# Mutating a nanobody against holo-[acyl-carrier protein] synthase

The target was holo-[acyl-carrier protein] synthase from Bacillaceae.

Target sequence: MIMGIGIDITELERWHDNKVSRKVFTHSELQWCKGEPDKYAIIWSIKEAVVKALGTGFRNNITWRDIEVINYQNNYLVKLSENVMNTFKINYNRDVFWVNVTKTNDMVLAQVIWERY

Starting nanobody, numbered sequentially like the target: QVQLQESGGGLVQAGGSLRLSCTASGRTDIIASMGWFRQAPGKEREFVATVNFVLDRTDYADSVKGRFTISRDNAKNTVYLQMNSLKPEDTAVYYCAASESPSRFTESNVDYWGQGTQVTVSS

Predicted structure:
């Protein structure tokens, strides 16, 4: 069953300013990005799309760092904090977050589908 | 490409404990998750516990939460299932399982199976 869908688009130019917020990105995400604007844009857009797929915006105390993006074998995976998992009753054996990213010279598009089996 | 070897099964009295081990060999670099299923006589094989190596999360069937603990020894490519407060209904053949997928750990997503080890819990 599709529980939610989220889409986000961001312009790459926005990410050239070196204003990388530690409120948004986890340590592991910053290490993966290594200062590359395209990678910051990808991580940000995926987090935005995940929040939209959850459908209620932020419920009490959900922050950007509650959603961690992992690059694994050319795929993007969503690692959620215990707070988010408890709030939405998410279980990785039941719930899947499908992630697709399309990048142009100018923009990043992230698409997320939250499916529950 | 991957071989799984279980050990640690046996006979135990109700309330007792057992620790199962599963060691992976071969192409262990492609394994994204490992875990345990069990099959009682006349029943379908059911999920017990899993550790996801990519998402760094464990998960358990409701029937074993609080009693069973899955853990991993990264250096030995081994996962353990510590089974405490065993009940007669825990009697089953326990199968080690591994998946190349970091997604759901379900019977249909399992790529590699062990031979199984018998656990018998007496009253």
């Amino acid at each position: 069953m599709i529980m939610g869908i989220g889409i986000d688009i961001t312009e790459l130019e926005r990410w050239h300013d070196n204003k990388v917020s530690r409120k948004v990105f986890t340590h592991s995400e910053l290490q993966w990005c290594k200062g590359e604007p395209d990678k910051y844009a990808i991580i940000w857009s995926i987090k935005e799309a995940v929040v939209k797929a959850l459908g209620t915006g932020f419920r009490n105390n959900i922050t950007w760092r509650d959603i961690e993006v992992i690059n694994y074998q050319n795929n993007y995976l969503v690692k959620l904090s215990e707070n988010v998992m408890n709030t939405f009753k998410i279980n990785y054996n039941r719930d899947v977050f499908w992630v697709n990213v399309t990048k142009t010279n100018d923009m990043v598009l992230a698409q997320v589908i939250w499916e529950r089996y | 490409q991957v071989q799984l070897q279980e050990s640690g099964g046996g006979l135990v009295q109700a309330g007792g404990s057992l620790r199962l081990s599963c060691t992976a060999s071969g192409r262990t670099d492609i394994i994204a998750s490992m875990g345990w299923f069990r099959q009682a006589p006349g029943k379908e094989r059911e999920f017990v516990a899993t550790v996801n190596f990519v998402l760094d999360r464990t998960d358990y069937a409701d029937s074993v939460k609080g009693r069973f603990t899955i853990s991993r020894d990264n250096a030995k490519n081994t996962v353990y299932l510590q089974m405490n407060s065993l009940k007669p209904e825990d009697t089953a053949v326990y199968y080690c399982a591994a998946s190349e997928s970091p997604s759901r750990f379900t019977e249909s997503n399992v790529d590699y199976w062990g031979q199984g080890t018998q656990v018998t819990v007496s009253s």

All structures and effects on binding described here were computed, and none was measured.

## L55V

The first candidate, L55V, was predicted to bind far worse than the starting design, which served as the template. Leu55 in CDR2 had rested against the target's Lys79 and Tyr92, whereas the valine version could not be placed reliably on the target. Valine is shorter and branches closer to the backbone, so it may have fallen short of that surface.

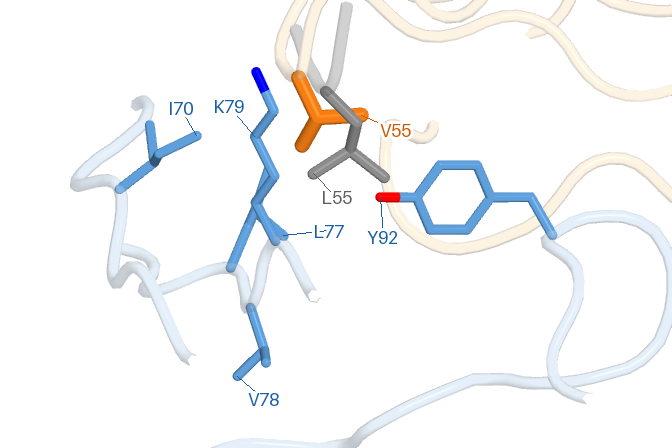
L55V is shown with the old side chain in gray, the new one in orange, and target residues including Leu77, Lys79 and Tyr92 in blue. Each close-up shows one of several predicted models, with close polar atoms joined by dashes; some don't hold up in repeat predictions, and the text doesn't count them.

## S103P

S103P, in CDR3, was computed to be highly unfavorable. Ser103 had made no consistent contact with the target, yet proline left the complex without a convincing arrangement. Lost contacts could not explain this, but proline restricts the backbone and may have distorted the loop.

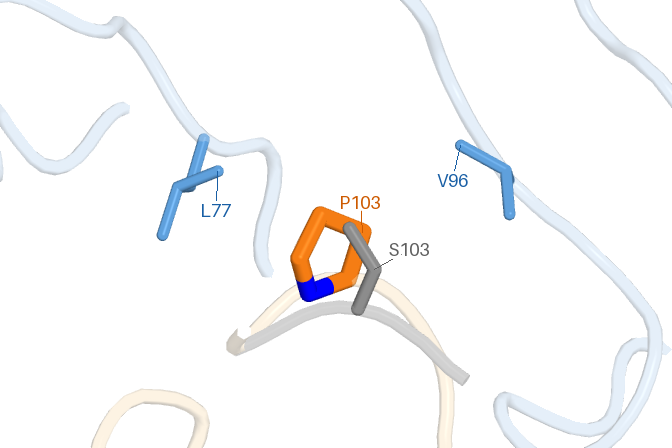
S103P is shown near target Leu77 and Val96.

## F105S

F105S was predicted to weaken binding sharply. Phe105 in CDR3 had hydrogen-bonded through its backbone to the target's Asn93, and with serine no dependable binding mode emerged. Serine has the same backbone groups, so the aromatic ring may have mattered indirectly, by holding the loop in shape.

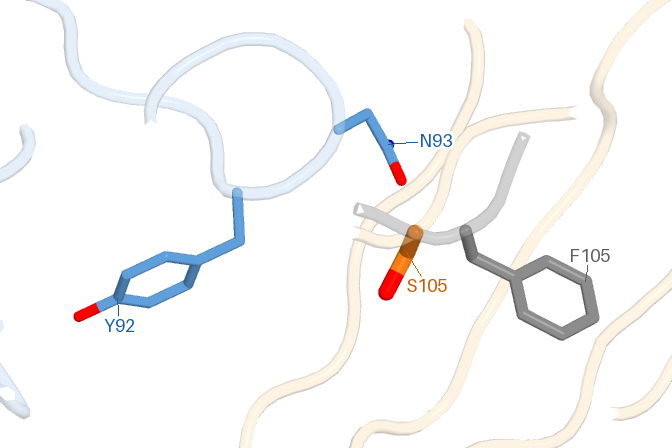
F105S is shown beside target Tyr92 and Asn93.

## L55W

L55W was predicted to be strongly deleterious. Leucine's contacts with target Lys79 and Tyr92 again gave way to an uncertain complex. With both a smaller and a much larger hydrophobic side chain faring badly, the position seemed to depend on fit more than on hydrophobicity alone.

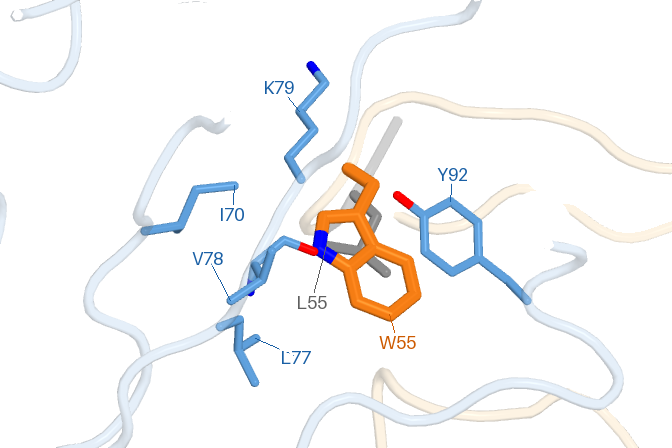
L55W is shown with target Leu77, Lys79 and Tyr92 among its neighbors.

## D59L

The D59L candidate was predicted to bind far better. Asp59 in CDR2 had formed a hydrogen bond with the target's Asn91. Leucine gave up that bond and lay against both Asn91 and Asn93 in the same target loop.

A carboxylate is costly to strip of water, and one hydrogen bond may not have repaid that cost. Leucine could plausibly cover these polar but uncharged residues without the penalty. This candidate became the template.

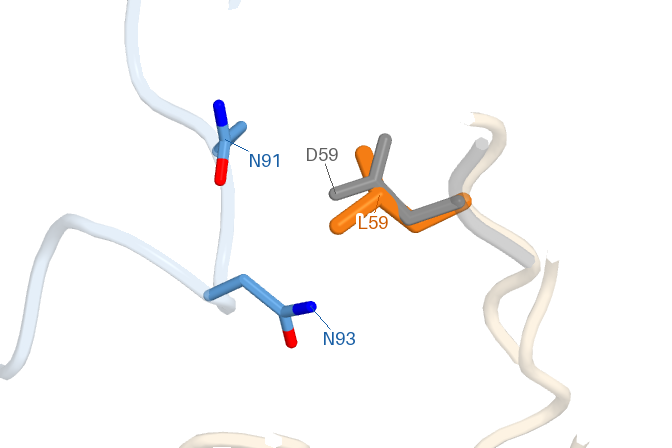
D59L is shown next to target Asn91 and Asn93.

## V54L

V54L was computed to be very unfavorable. Like the valine it replaced in CDR2, leucine touched Tyr72 and Leu77 on the target's strands, but neighboring binder residue Leu55 lost a backbone hydrogen bond to target Lys79. The extra bulk may have nudged the loop out of position without reaching any new partner.

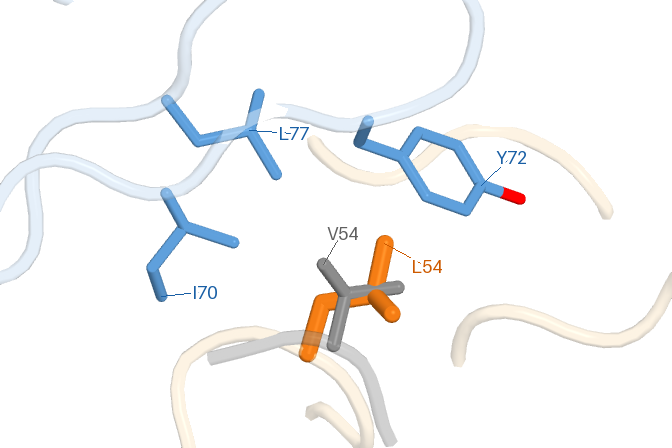
V54L is shown alongside target Ile70, Tyr72 and Leu77.

## P102V

P102V was predicted to weaken binding. Proline and valine at this CDR3 position both sat against target Tyr72 and Leu77, so the contacts did not account for the difference. Proline's ring may have steadied the loop or fitted the hydrophobic patch more closely.

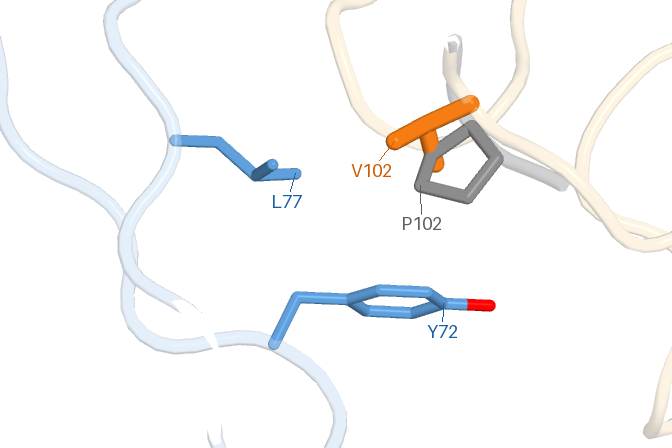
P102V is shown with target Tyr72 and Leu77.

## R104G

The R104G candidate was predicted to bind much worse. Arg104 in CDR3 had stretched across the target's Asn93, Arg94, Val96 and Tyr117. Glycine made a backbone-to-backbone hydrogen bond with target Tyr92 but had no side chain to cover that surface. The lost packing, perhaps with added loop flexibility, apparently outweighed the bond.

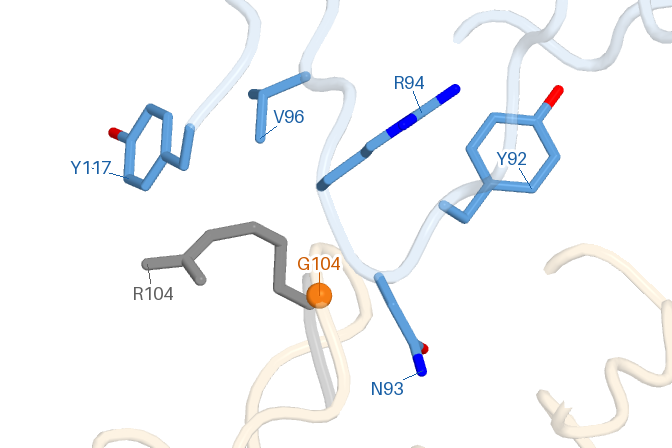
R104G is shown among target Tyr92, Asn93, Arg94, Val96 and Tyr117.

## S103H

S103H was predicted to be beneficial. In the template, Ser103 only grazed target Tyr92 and Val96, while histidine settled against Val96 and Trp98. Next door, the binder's Arg104 gained a backbone-to-backbone hydrogen bond with Tyr92.

The flat imidazole ring probably reached a hydrophobic surface that serine was too small to use, while leaving the backbone freer than proline had. The new template carried D59L + S103H.

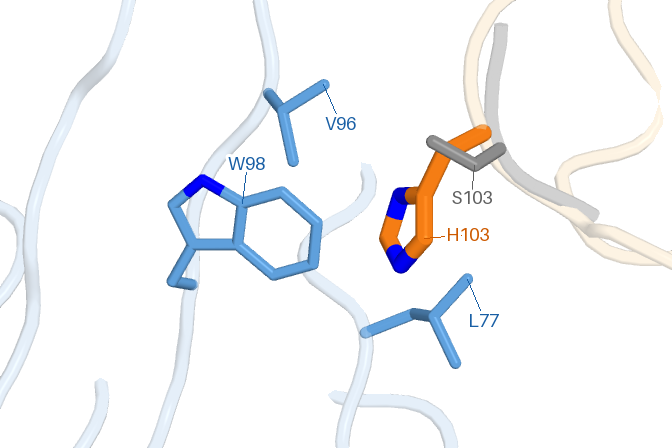
S103H is shown near target Leu77, Val96 and Trp98.

## R104H

R104H was predicted to be highly deleterious. Arginine had hydrogen-bonded to the backbone at target Tyr92 and Asn93, and had lain along Asn93, Val96 and Tyr117. Histidine kept only the contacts with Val96 and Tyr117. The binder's Arg57 also lost a salt bridge to target Glu82, suggesting that the disturbance spread to CDR2.

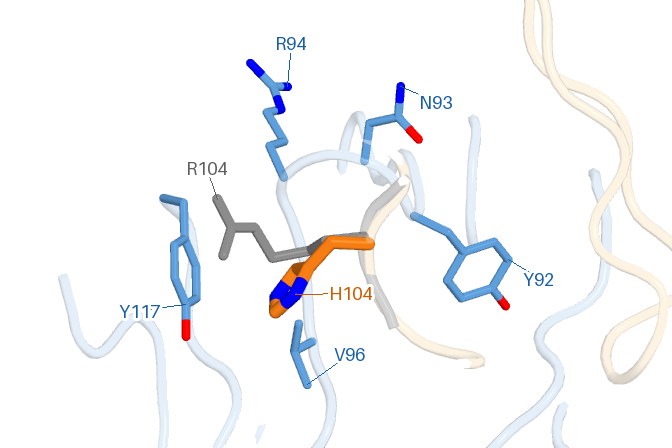
R104H is shown with target Tyr92, Asn93, Val96 and Tyr117 nearby.

## R104F

R104F was predicted to weaken binding greatly. Phenylalanine covered target Asn93, Arg94, Val96 and Tyr117, but made neither of arginine's hydrogen bonds. Around target Lys79, the binder gained a salt bridge from Asp56 and lost the backbone hydrogen bond from Leu55. Broad coverage was apparently not enough without arginine's flexible chain and charged tip.

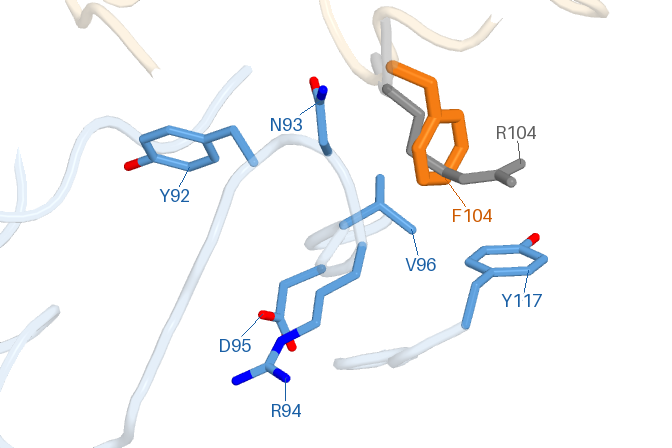
R104F is shown beside target Asn93, Arg94, Val96 and Tyr117.

## R104T

R104T was computed to be strongly unfavorable. Of arginine's contacts, threonine retained only the packing against target Asn93, and the salt bridge between binder Arg57 and target Glu82 disappeared as well. This polar side chain was probably too short to span the distance to target Val96 and Tyr117.

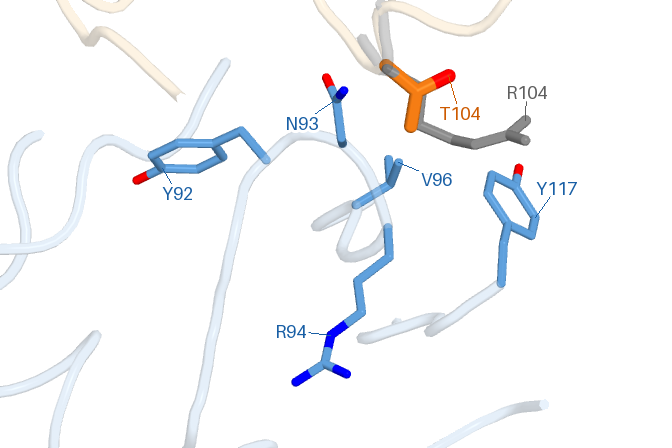
R104T is shown in the vicinity of target Asn93, Val96 and Tyr117.

## R57S

R57S, in CDR2, was predicted to strengthen binding. Arg57 had touched target Tyr92, hydrogen-bonded to the backbone of Leu80 and formed a salt bridge with Glu82, but it also sat close to the target's positively charged Lys79. Serine kept only the Tyr92 contact. Meanwhile, binder Asp56 gained packing and a salt bridge with Lys79, and binder Leu55 lost its backbone hydrogen bond to that lysine.

Relieving the repulsion and letting Asp56 pair with Lys79 may have been worth more than the bonds surrendered. The template became R57S + D59L + S103H.

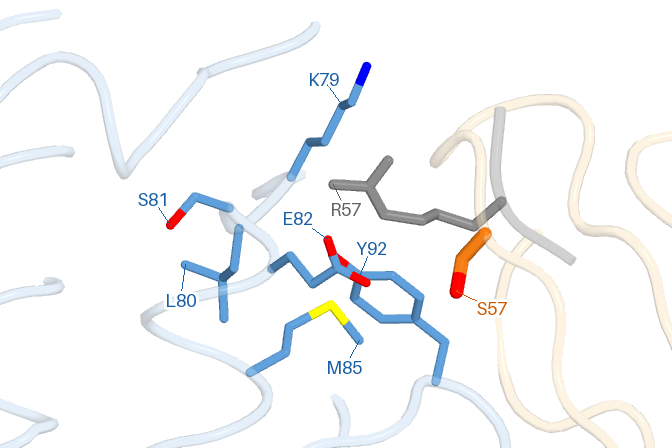
R57S is shown with target Lys79, Leu80, Glu82 and Tyr92.

## V54F

The V54F candidate was predicted to bind worse. Val54 touched only target Tyr72 in this template, and phenylalanine reached Leu77 too. Binder Glu100 gained a backbone hydrogen bond to Tyr72, but binder Asp56 no longer packed against target Lys79. As with leucine, a larger side chain here seemed to unsettle the neighboring CDR2 contacts.

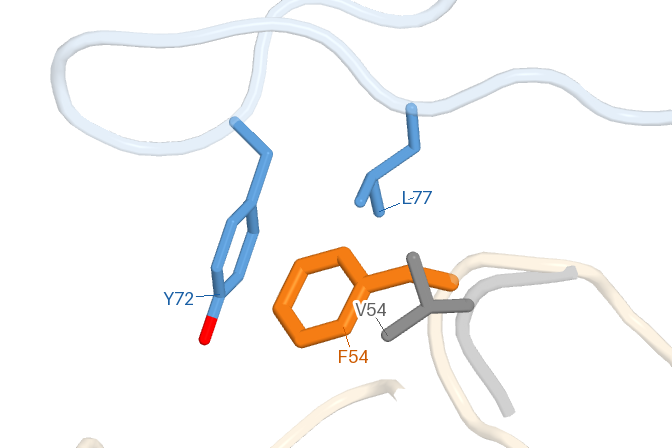
V54F is shown next to target Tyr72 and Leu77.

## P102D

P102D was predicted to be severely deleterious. Aspartate stayed against target Leu77 but lost proline's contact with Tyr72. Like valine, it lacked the rigid ring, and it also placed a charge on a hydrophobic patch, which may explain the larger penalty.

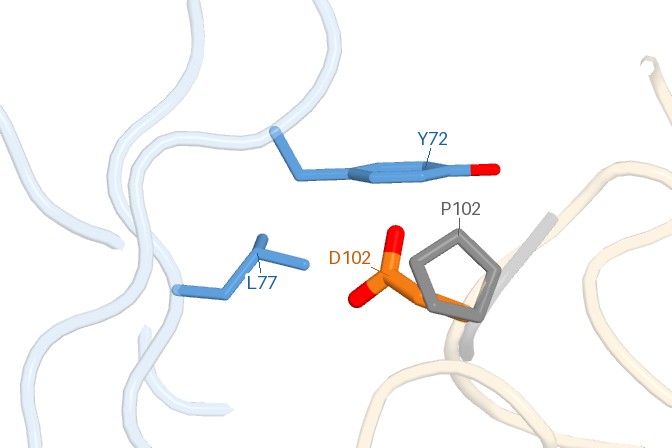
P102D is shown alongside target Tyr72 and Leu77.

## D56E

D56E was predicted to be neutral. Aspartate and glutamate at this CDR2 position each leaned on target Lys79 and formed a salt bridge with it. The flexible lysine could presumably accommodate either length. With no clear gain, the template kept Asp56.

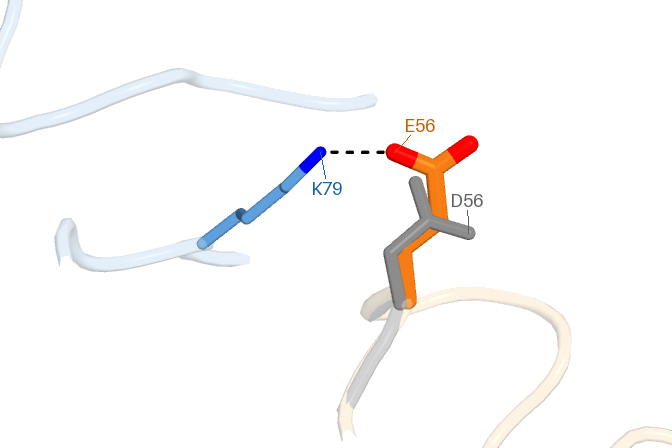
D56E is shown beside target Lys79.

## R104H with Ser57 in place

R104H, this time made in the template carrying R57S, was predicted to bind worse. Histidine preserved the backbone-to-backbone bond with target Tyr92 and the contacts with Val96 and Tyr117. It traded arginine's packing against Asn93 for a hydrogen bond to that residue's backbone.

The penalty was milder than before, possibly because the Tyr92 bond survived and there was no Arg57 salt bridge to lose. Hydrogen bonds alone still did not seem to substitute for arginine's length and charge.

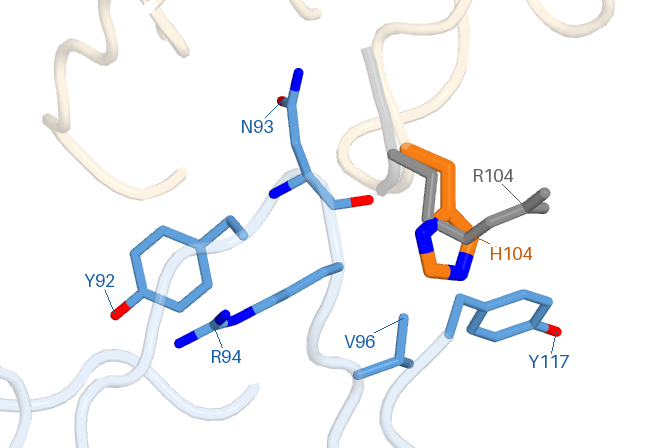
R104H is shown among target Tyr92, Asn93, Arg94, Val96 and Tyr117.

## E100Q

E100Q was predicted to leave binding essentially unchanged. Glu100 in CDR3 merely brushed target Tyr72, as did glutamine, so the negative charge appeared to contribute little. The mutation was not carried forward.

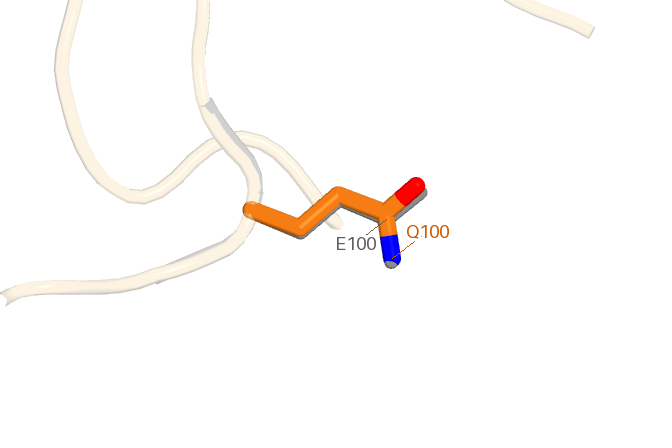
E100Q is shown with no target residue close enough to draw.

## E100K

E100K was also predicted to be neutral. Lysine made the same glancing contact with target Tyr72 as glutamate had. Tolerance of a full charge reversal suggested that this side chain lay at the fringe of the interface, and the template kept Glu100.

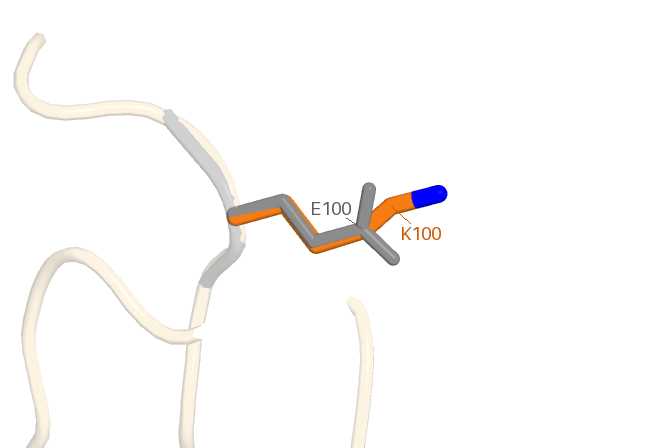
E100K is shown without target residues, as none lies near enough.

## The final design

The best design combined R57S + D59L + S103H. It was predicted to bind far better than the starting nanobody, and its interface was modelled with confidence.

Final sequence: QVQLQESGGGLVQAGGSLRLSCTASGRTDIIASMGWFRQAPGKEREFVATVNFVLDSTLYADSVKGRFTISRDNAKNTVYLQMNSLKPEDTAVYYCAASESPHRFTESNVDYWGQGTQVTVSS

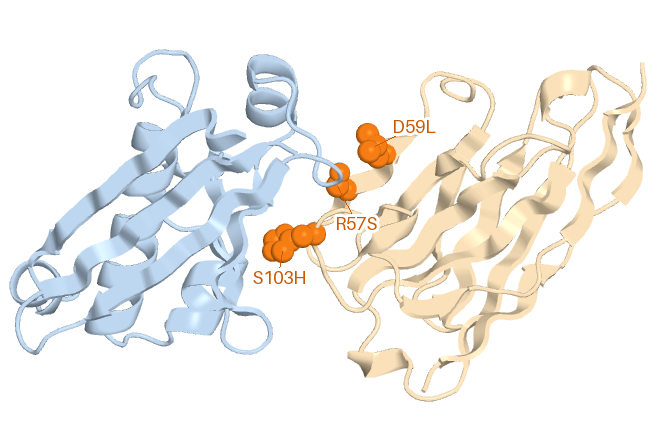
The whole final complex is shown with the target in pale blue, the binder in pale orange, and the side chains that differ from the start as orange spheres.

## What this target wants from a binder

In CDR2, the predictions favored closely fitted hydrophobic side chains: a small valine at 54 against target Tyr72, and leucine at 55 against target Leu77, Lys79 and Tyr92. Larger residues at either position were disfavored, as was valine at 55. Around target Lys79, they favored either acidic residue at binder position 56 and a small, uncharged serine over arginine at 57. At 59, leucine covering target Asn91 and Asn93 was much preferred to a hydrogen-bonding aspartate.

In CDR3, the predictions favored proline at 102 on the target's Tyr72 and Leu77, and histidine at 103 against its Val96 and Trp98. Position 104 called for arginine, lying along target Asn93, Val96 and Tyr117 with its backbone bonded to Tyr92, and no replacement tried matched it. Phe105, whose backbone bonded to target Asn93, was also worth keeping. Aspartate at 102, proline at 103 and serine at 105 all carried large predicted penalties, while position 100 accepted negative, neutral and positive side chains alike.